# Substitutions in a nanobody against a Microcystis aeruginosa DUF1257 protein

The target was the DUF1257 domain-containing protein from Microcystis aeruginosa.

Target sequence: MQNKRGGGGHFSVLRTKITDPEILVKSLQDLGIIVKREANVRGSNGQRVRVDIVAVLEGDYDLGWIRNTDGSFDLIVDILGVAKKHSQTELINSINAKYAVNKTLKEIKERGLN

Starting nanobody, numbered sequentially along its chain: QVQLVESGGGLVQAGASLRLSCAASGSIDDSNPAVMGWYRQAPGKQRELVAAIISTNDSTNYADSVKGRFTISRDRAKNMVYLQMNSLKPEDTAVYYCNFIEFTTIPVLDSWGQGTQVTVSS

Predicted structure:
């Protein structure tokens, strides 16, 4: 694999434990993040990747999630963009934490309705 | 967790070279995507990215102000990241920090060294 030439983006695909897109969207909205569905994630040098869910962030870089055949979601992120704006590491971690809380709350509520 | 220790800073004249080293200790899993980088912070200024290298394909990126003068490299066997700084200018005077961002499944890990001073006199 060649080193970066021609200014390509640095998108990485990270497996997550996210399986419920509605809980993901709620979690993003709870954090005050604008969400787009079936849209492009922005990356370095104007590169774009089509994904199922986009967290629209300030600045030049978004976060995206794309569903796998097994129903889990992969996080799509330009890791050079993260290096340029380290607050995104905290944001990614906050999104995952919020998802886990919201999933647990949904499960508790569903059991309580029984 | 990863601990990072920088070395190689010092006081040099304009036009000189220095090589910074960053020793990483702890578990580094090369199968995880990661960015290793050098940042600098001059007095009264924000910390800025100087150079980065991406673990999966060794792609590099440089700040415009250092292109052609600085080179980032790594030694996987020794868990080292280097910054070769040539043709140093007084404007390069700063504390230089090593950084590793490692994208595990959960969480993203963001490790910093304590920094090493580089002072370039005219």

Every structure and every effect on binding described here came from computation, not from experiment.

1. The starting nanobody served as the first reference, and adding D58R and N99W was expected to reduce affinity. In CDR2, D58 had made no steady contact, whereas N99 in CDR3 had hydrogen-bonded to target H86. The design could not be placed reliably on the target. Trading a small polar contact for a bulky ring was the likelier cause, although neither substitution was tested alone.

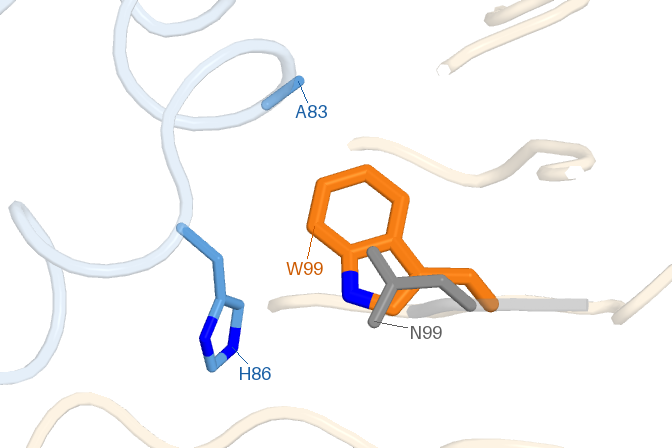
N99W beside target A83 and H86, with the old side chain in gray, the new one in orange and target residues in blue. Throughout, dashed lines are the polar contacts of just the one model drawn; some don't hold up in repeat predictions, and the text doesn't count them.

2. With I101L and P107L in CDR3, the design was expected to be a stronger binder and became the reference. L101 kept isoleucine's contacts with target V82, A83, H86 and T89, and position 107 remained peripheral. Nearby, binder T105 gained packing against target R15 and K17, and the I106 backbone gained a hydrogen bond to target N96. These gains may have outweighed the loss of I54's packing on target H10 and I79 and of D110's bond to target T89.

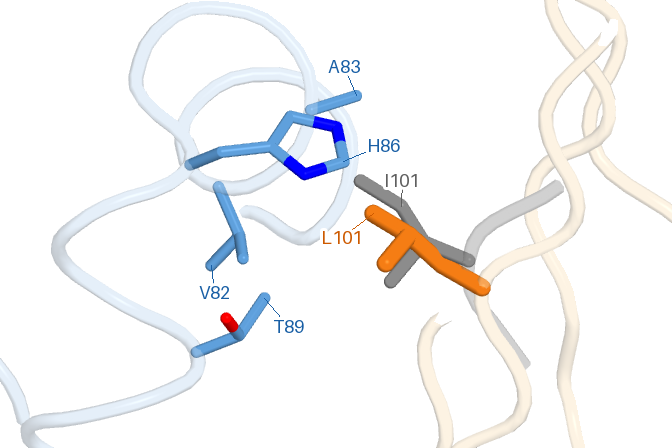
I101L among target V82, A83, H86 and T89.

3. Combining N61K in CDR2 with L107A was expected to reduce affinity. K61 still lay against target L80, A107 still grazed target N93 and N96, and binder I54 regained target I79. The contacts did not explain the decline, though the lysine may have been repelled by nearby target K84.

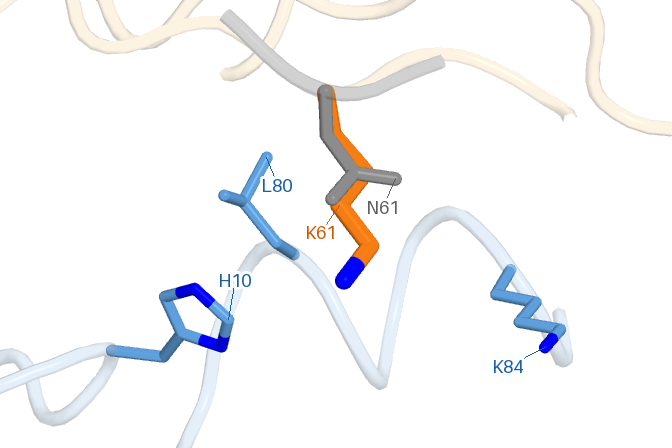
N61K with target H10, L80 and K84.

4. A much weaker binder was expected from V35M in CDR1 together with F103Y in CDR3. V35 had rested on target I79, and F103 on the hydrophobic patch formed by target L14, I79 and V82. No dependable pose emerged. The longer methionine or the added hydroxyl may have fitted poorly against this nonpolar surface.

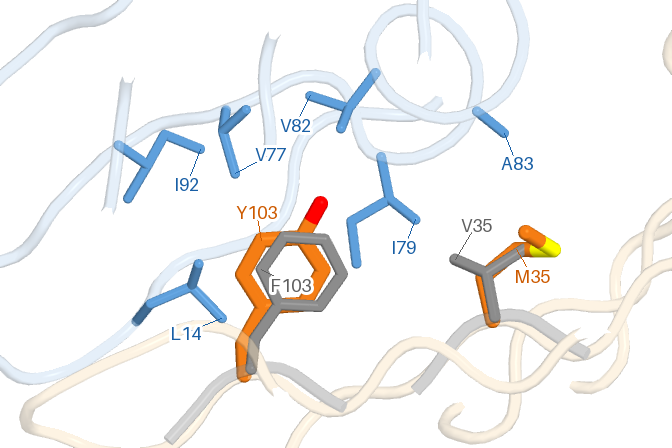
F103Y and V35M near target L14, I79, V82 and A83.

5. The CDR3 pair F103I and T104K was expected to reduce affinity sharply. T104 had only brushed target R15, so the phenylalanine had more contacts to lose. With the new pose uncertain, both removal of the ring and a positive charge near that arginine remained possible explanations.

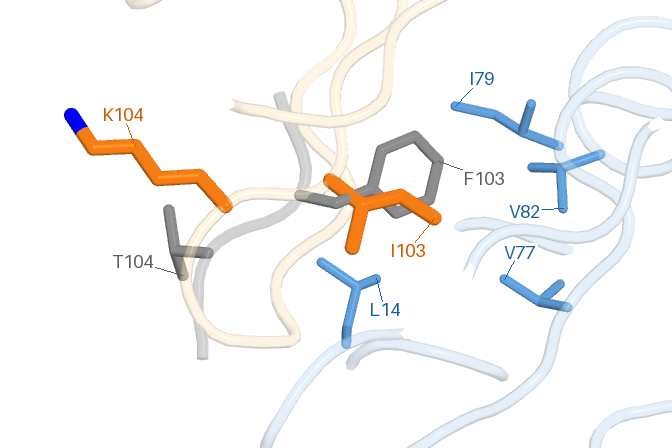
F103I and T104K with target L14, V77, I79 and V82.

6. V108W in CDR3 was expected to leave affinity about the same, and was not kept. Tryptophan preserved valine's packing on target T89 and I92 and its backbone hydrogen bond to target N93, while also reaching target L14, L75, V77 and V82. However, the pose shifted and binder T105 lost its packing on target K17, which may have offset the broader hydrophobic contact.

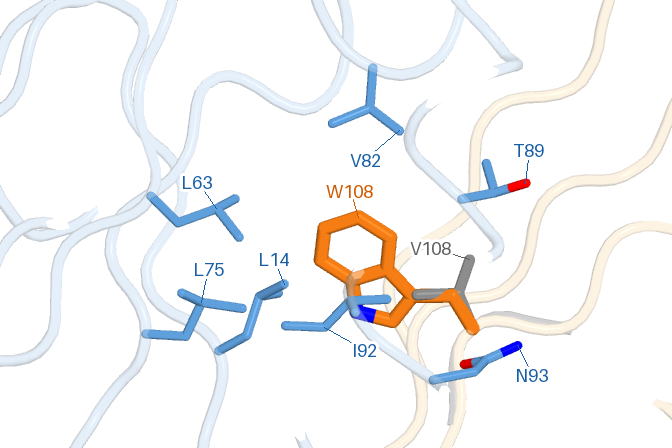
V108W among target L14, L75, V82, T89, I92 and N93.

7. The design carrying V35M and F103V was expected to be a far weaker binder. It had no trustworthy pose. Valine was plausibly too short to cover target L14, I79 and V82 as phenylalanine had, but the methionine, also present in design 4, could have contributed.

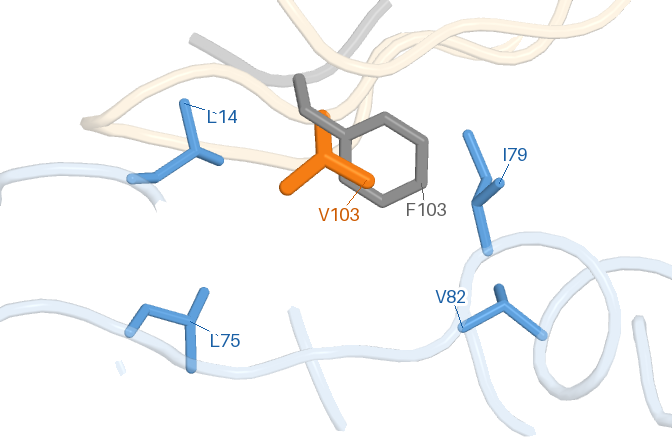
F103V near target L14, L75, I79 and V82.

8. On its own, F103L was expected to reduce affinity. Leucine retained target I79 but no longer reached L14 or V82. Binder P33, I54 and L101 picked up contacts, while L101 lost target A83 and T105 lost target R15 and K17. This isolated substitution suggested that hydrophobicity alone was insufficient at position 103, and that the broad ring helped span the patch.

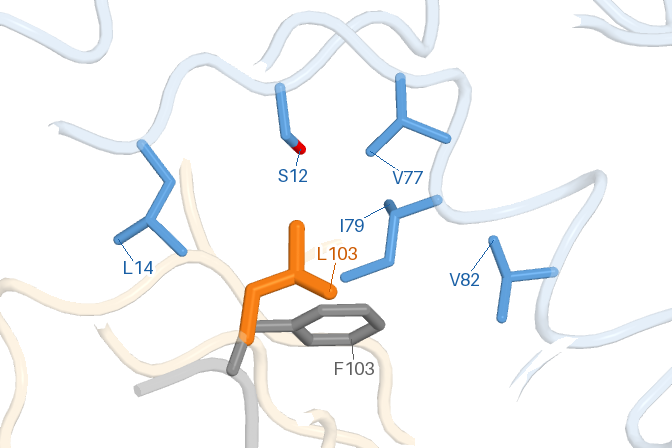
F103L with target S12, L14, V77, I79 and V82.

9. Together, L101F and D110L in CDR3 were expected to reduce affinity greatly. L101 had nestled among four target residues, and D110 had hydrogen-bonded to one of them, H86. The complex could not be modelled with confidence. Phenylalanine may have crowded the site, and a leucine side chain could not supply the hydrogen bond.

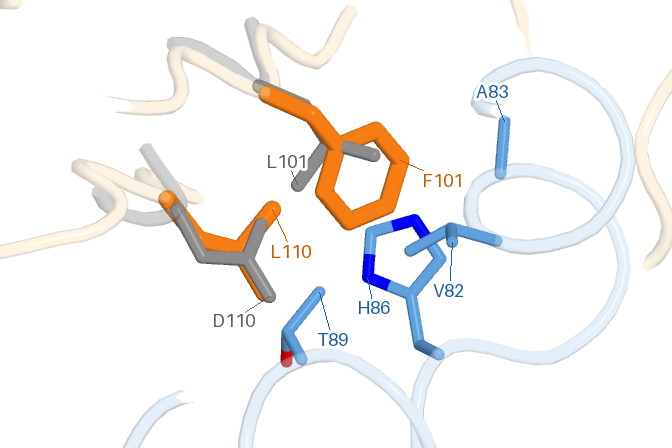
L101F and D110L laid onto the reference pose, with target V82, A83, H86 and T89.

10. Introducing two histidines into CDR3, I106H and V108H, was expected to give a much weaker binder. I106 had leaned on target K17 and V108 on target T89 and I92, with their backbones bonded to target N96 and N93, respectively. The new contacts could not be established, but polar rings may have been poor replacements for this aliphatic packing.

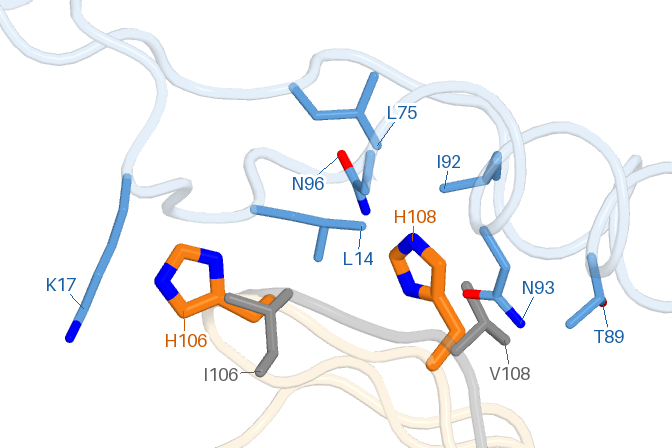
V108H and I106H near target K17, T89, I92, N93 and N96.

11. The single substitution L101E was expected to reduce affinity severely. It left no reliable pose. Leucine had occupied a partly nonpolar site among target V82, A83, H86 and T89, where a carboxylate would probably have had to shed water without adequate compensation.

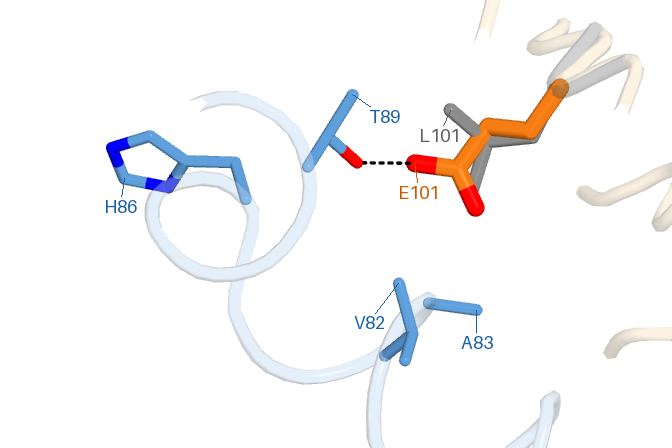
L101E among target V82, A83, H86 and T89.

12. L107G was expected to enhance affinity, and this design became the reference. Like leucine, glycine only skimmed target N93 and N96. Binder I54 regained target I79, while L101 lost target V82 and I106 lost its backbone bond to target N96. These changes did not clearly explain the gain; glycine's backbone freedom may have eased the loop's fit.

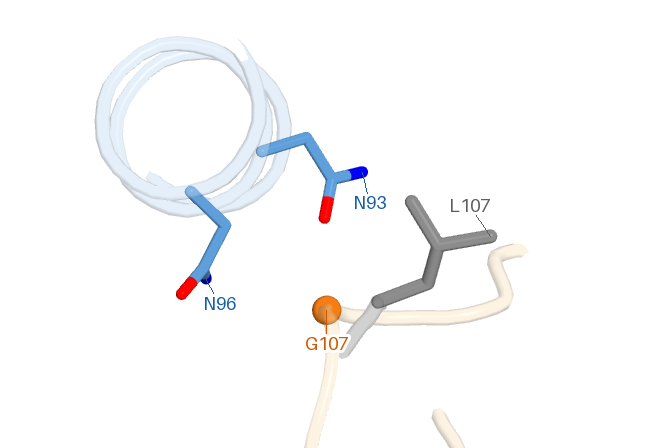
L107G beside target N93 and N96.

13. A stronger binder was expected from P33V in CDR1 with N61D, and both entered the reference. V33 kept proline's contact with target L14. D61 stayed against target L80 and added a salt bridge to target K84. Charge complementarity would fit both this result and the decline with lysine in design 3, although neither design isolated position 61.

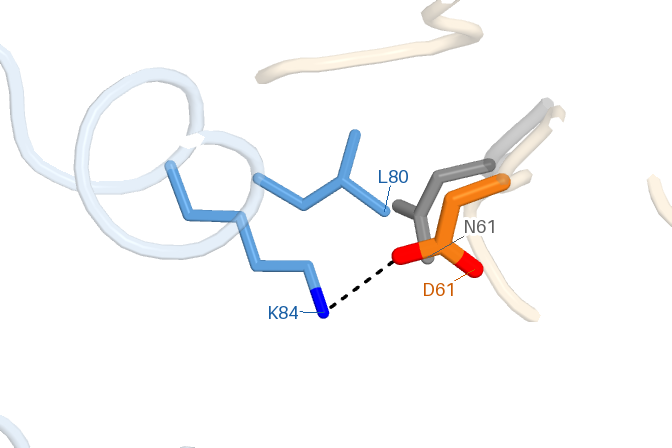
N61D beside target L80 and K84.

14. Pairing L101V with V108I was expected to reduce affinity substantially. I108 reproduced valine's contacts, but V101 held only target A83, losing H86 and T89. Binder V35 also replaced framework L49 against target A83. The shorter reach at position 101 seemed the more likely cause.

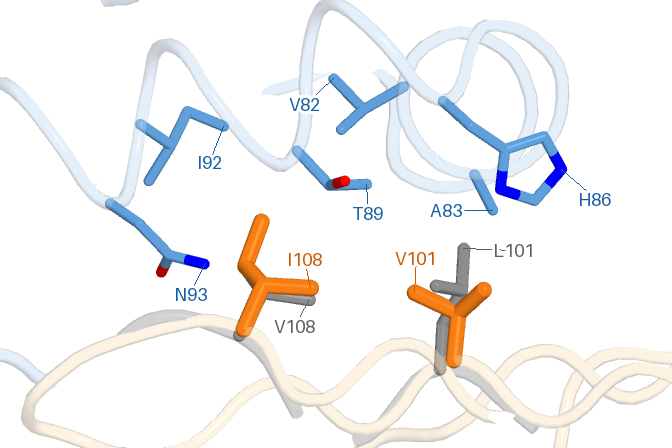
V108I and L101V with target A83, H86, T89, I92 and N93.

15. With D110N, affinity was expected to be essentially unchanged, and the reference kept its aspartate. Asparagine maintained the hydrogen bond to target H86, suggesting that this contact did not require a negative charge.

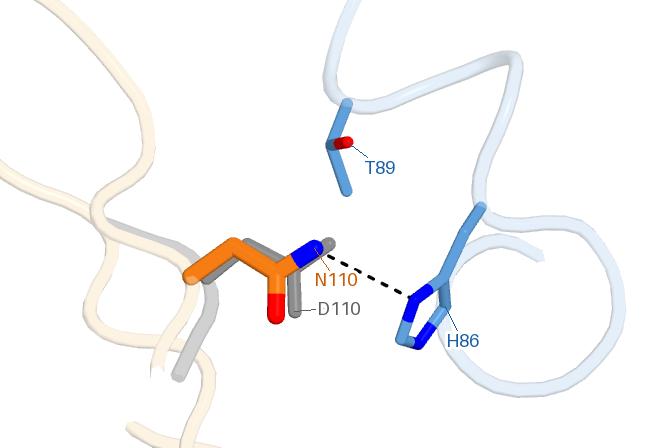
D110N beside target H86 and T89.

16. The design with L101N and T104Y was expected to be a far weaker binder. N101 exchanged leucine's packing for a hydrogen bond to target T89, while Y104, like threonine, scarcely met target R15. The pose shifted, and framework Y39 lost its hydrogen bonds to target H86 and the A83 backbone, along with its packing on H86. New packing by binder F103 and D110 apparently did not compensate.

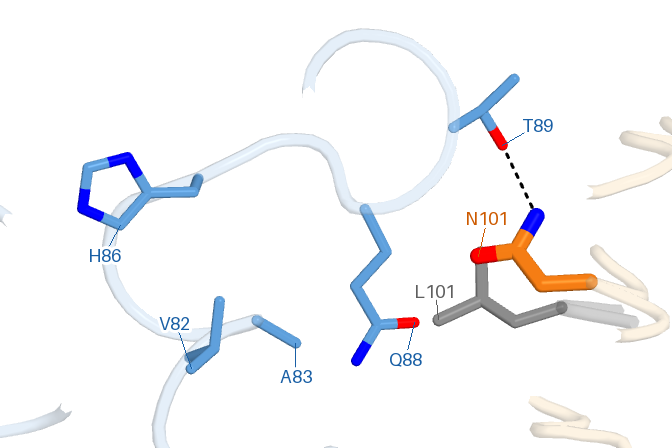
L101N among target V82, A83, H86, Q88 and T89.

17. D110E was expected to reduce affinity. Glutamate kept both the charge and the hydrogen bond to target H86, so the contacts offered no explanation. Since asparagine had been tolerated, the extra methylene may have made the same bond less favorable to form.

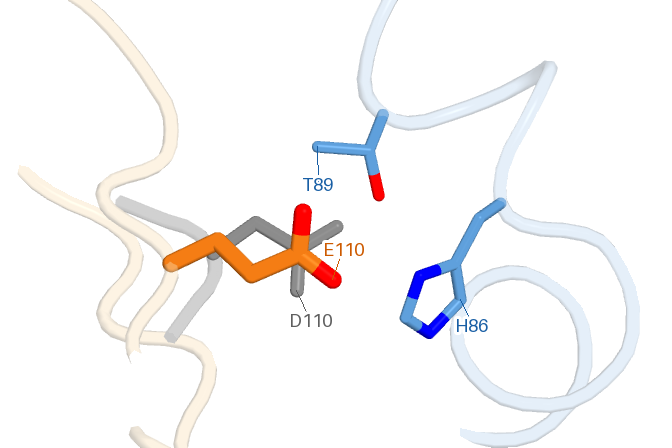
D110E beside target H86 and T89.

18. The CDR3 substitutions T105S and D110T were expected to yield a weaker binder. S105 retained packing on target T16 and K17 and a backbone-to-backbone hydrogen bond with K17, but lost target R15. T110 made only glancing contact with target H86 and T89, giving up the hydrogen bond. Either loss could have been responsible.

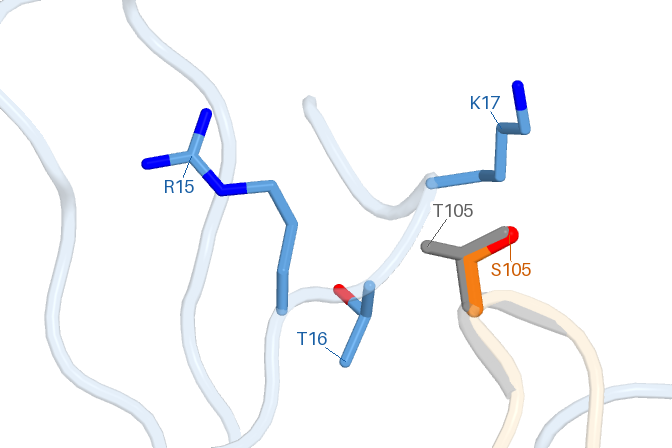
T105S alongside target R15, T16 and K17.

The best design overall was design 13, which carried P33V, N61D, I101L and P107G relative to the starting nanobody. It was expected to be a much stronger binder than the start, and its interface was predicted with confidence.

Final sequence: QVQLVESGGGLVQAGASLRLSCAASGSIDDSNVAVMGWYRQAPGKQRELVAAIISTNDSTDYADSVKGRFTISRDRAKNMVYLQMNSLKPEDTAVYYCNFLEFTTIGVLDSWGQGTQVTVSS

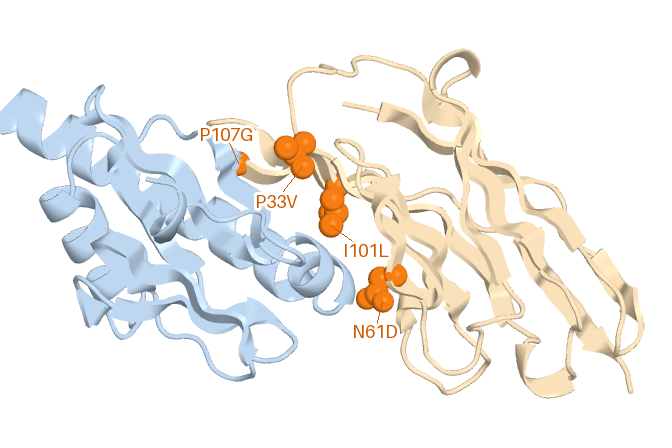
The whole final complex, with the target in pale blue, the binder in pale orange and the side chains that differ from the start as orange spheres.

The predictions favored a closely fitted hydrophobic center in CDR3: leucine at 101 against target A83, H86 and T89, phenylalanine at 103 across target L14, I79 and V82, and valine at 108 against target T89 and I92, where tryptophan was tolerated without benefit. Binder V33, V35 and I54 extended this packing over target L14, I79 and L80.

Around that center, they favored hydrogen bonds to target H86 from binder Y39, N99 and either aspartate or asparagine at 110. The preferred design also placed aspartate at 61 opposite target K84, threonine at 105 along target R15 to K17, and glycine at the peripheral position 107.

The predictions argued most directly against glutamate at 101 or 110 and leucine at 103, each tested alone. Paired substitutions gave less specific warnings against shorter, polar or aromatic residues at 101, other replacements for F103, methionine at 35, lysine at 61, tryptophan at 99 and histidines at 106 and 108.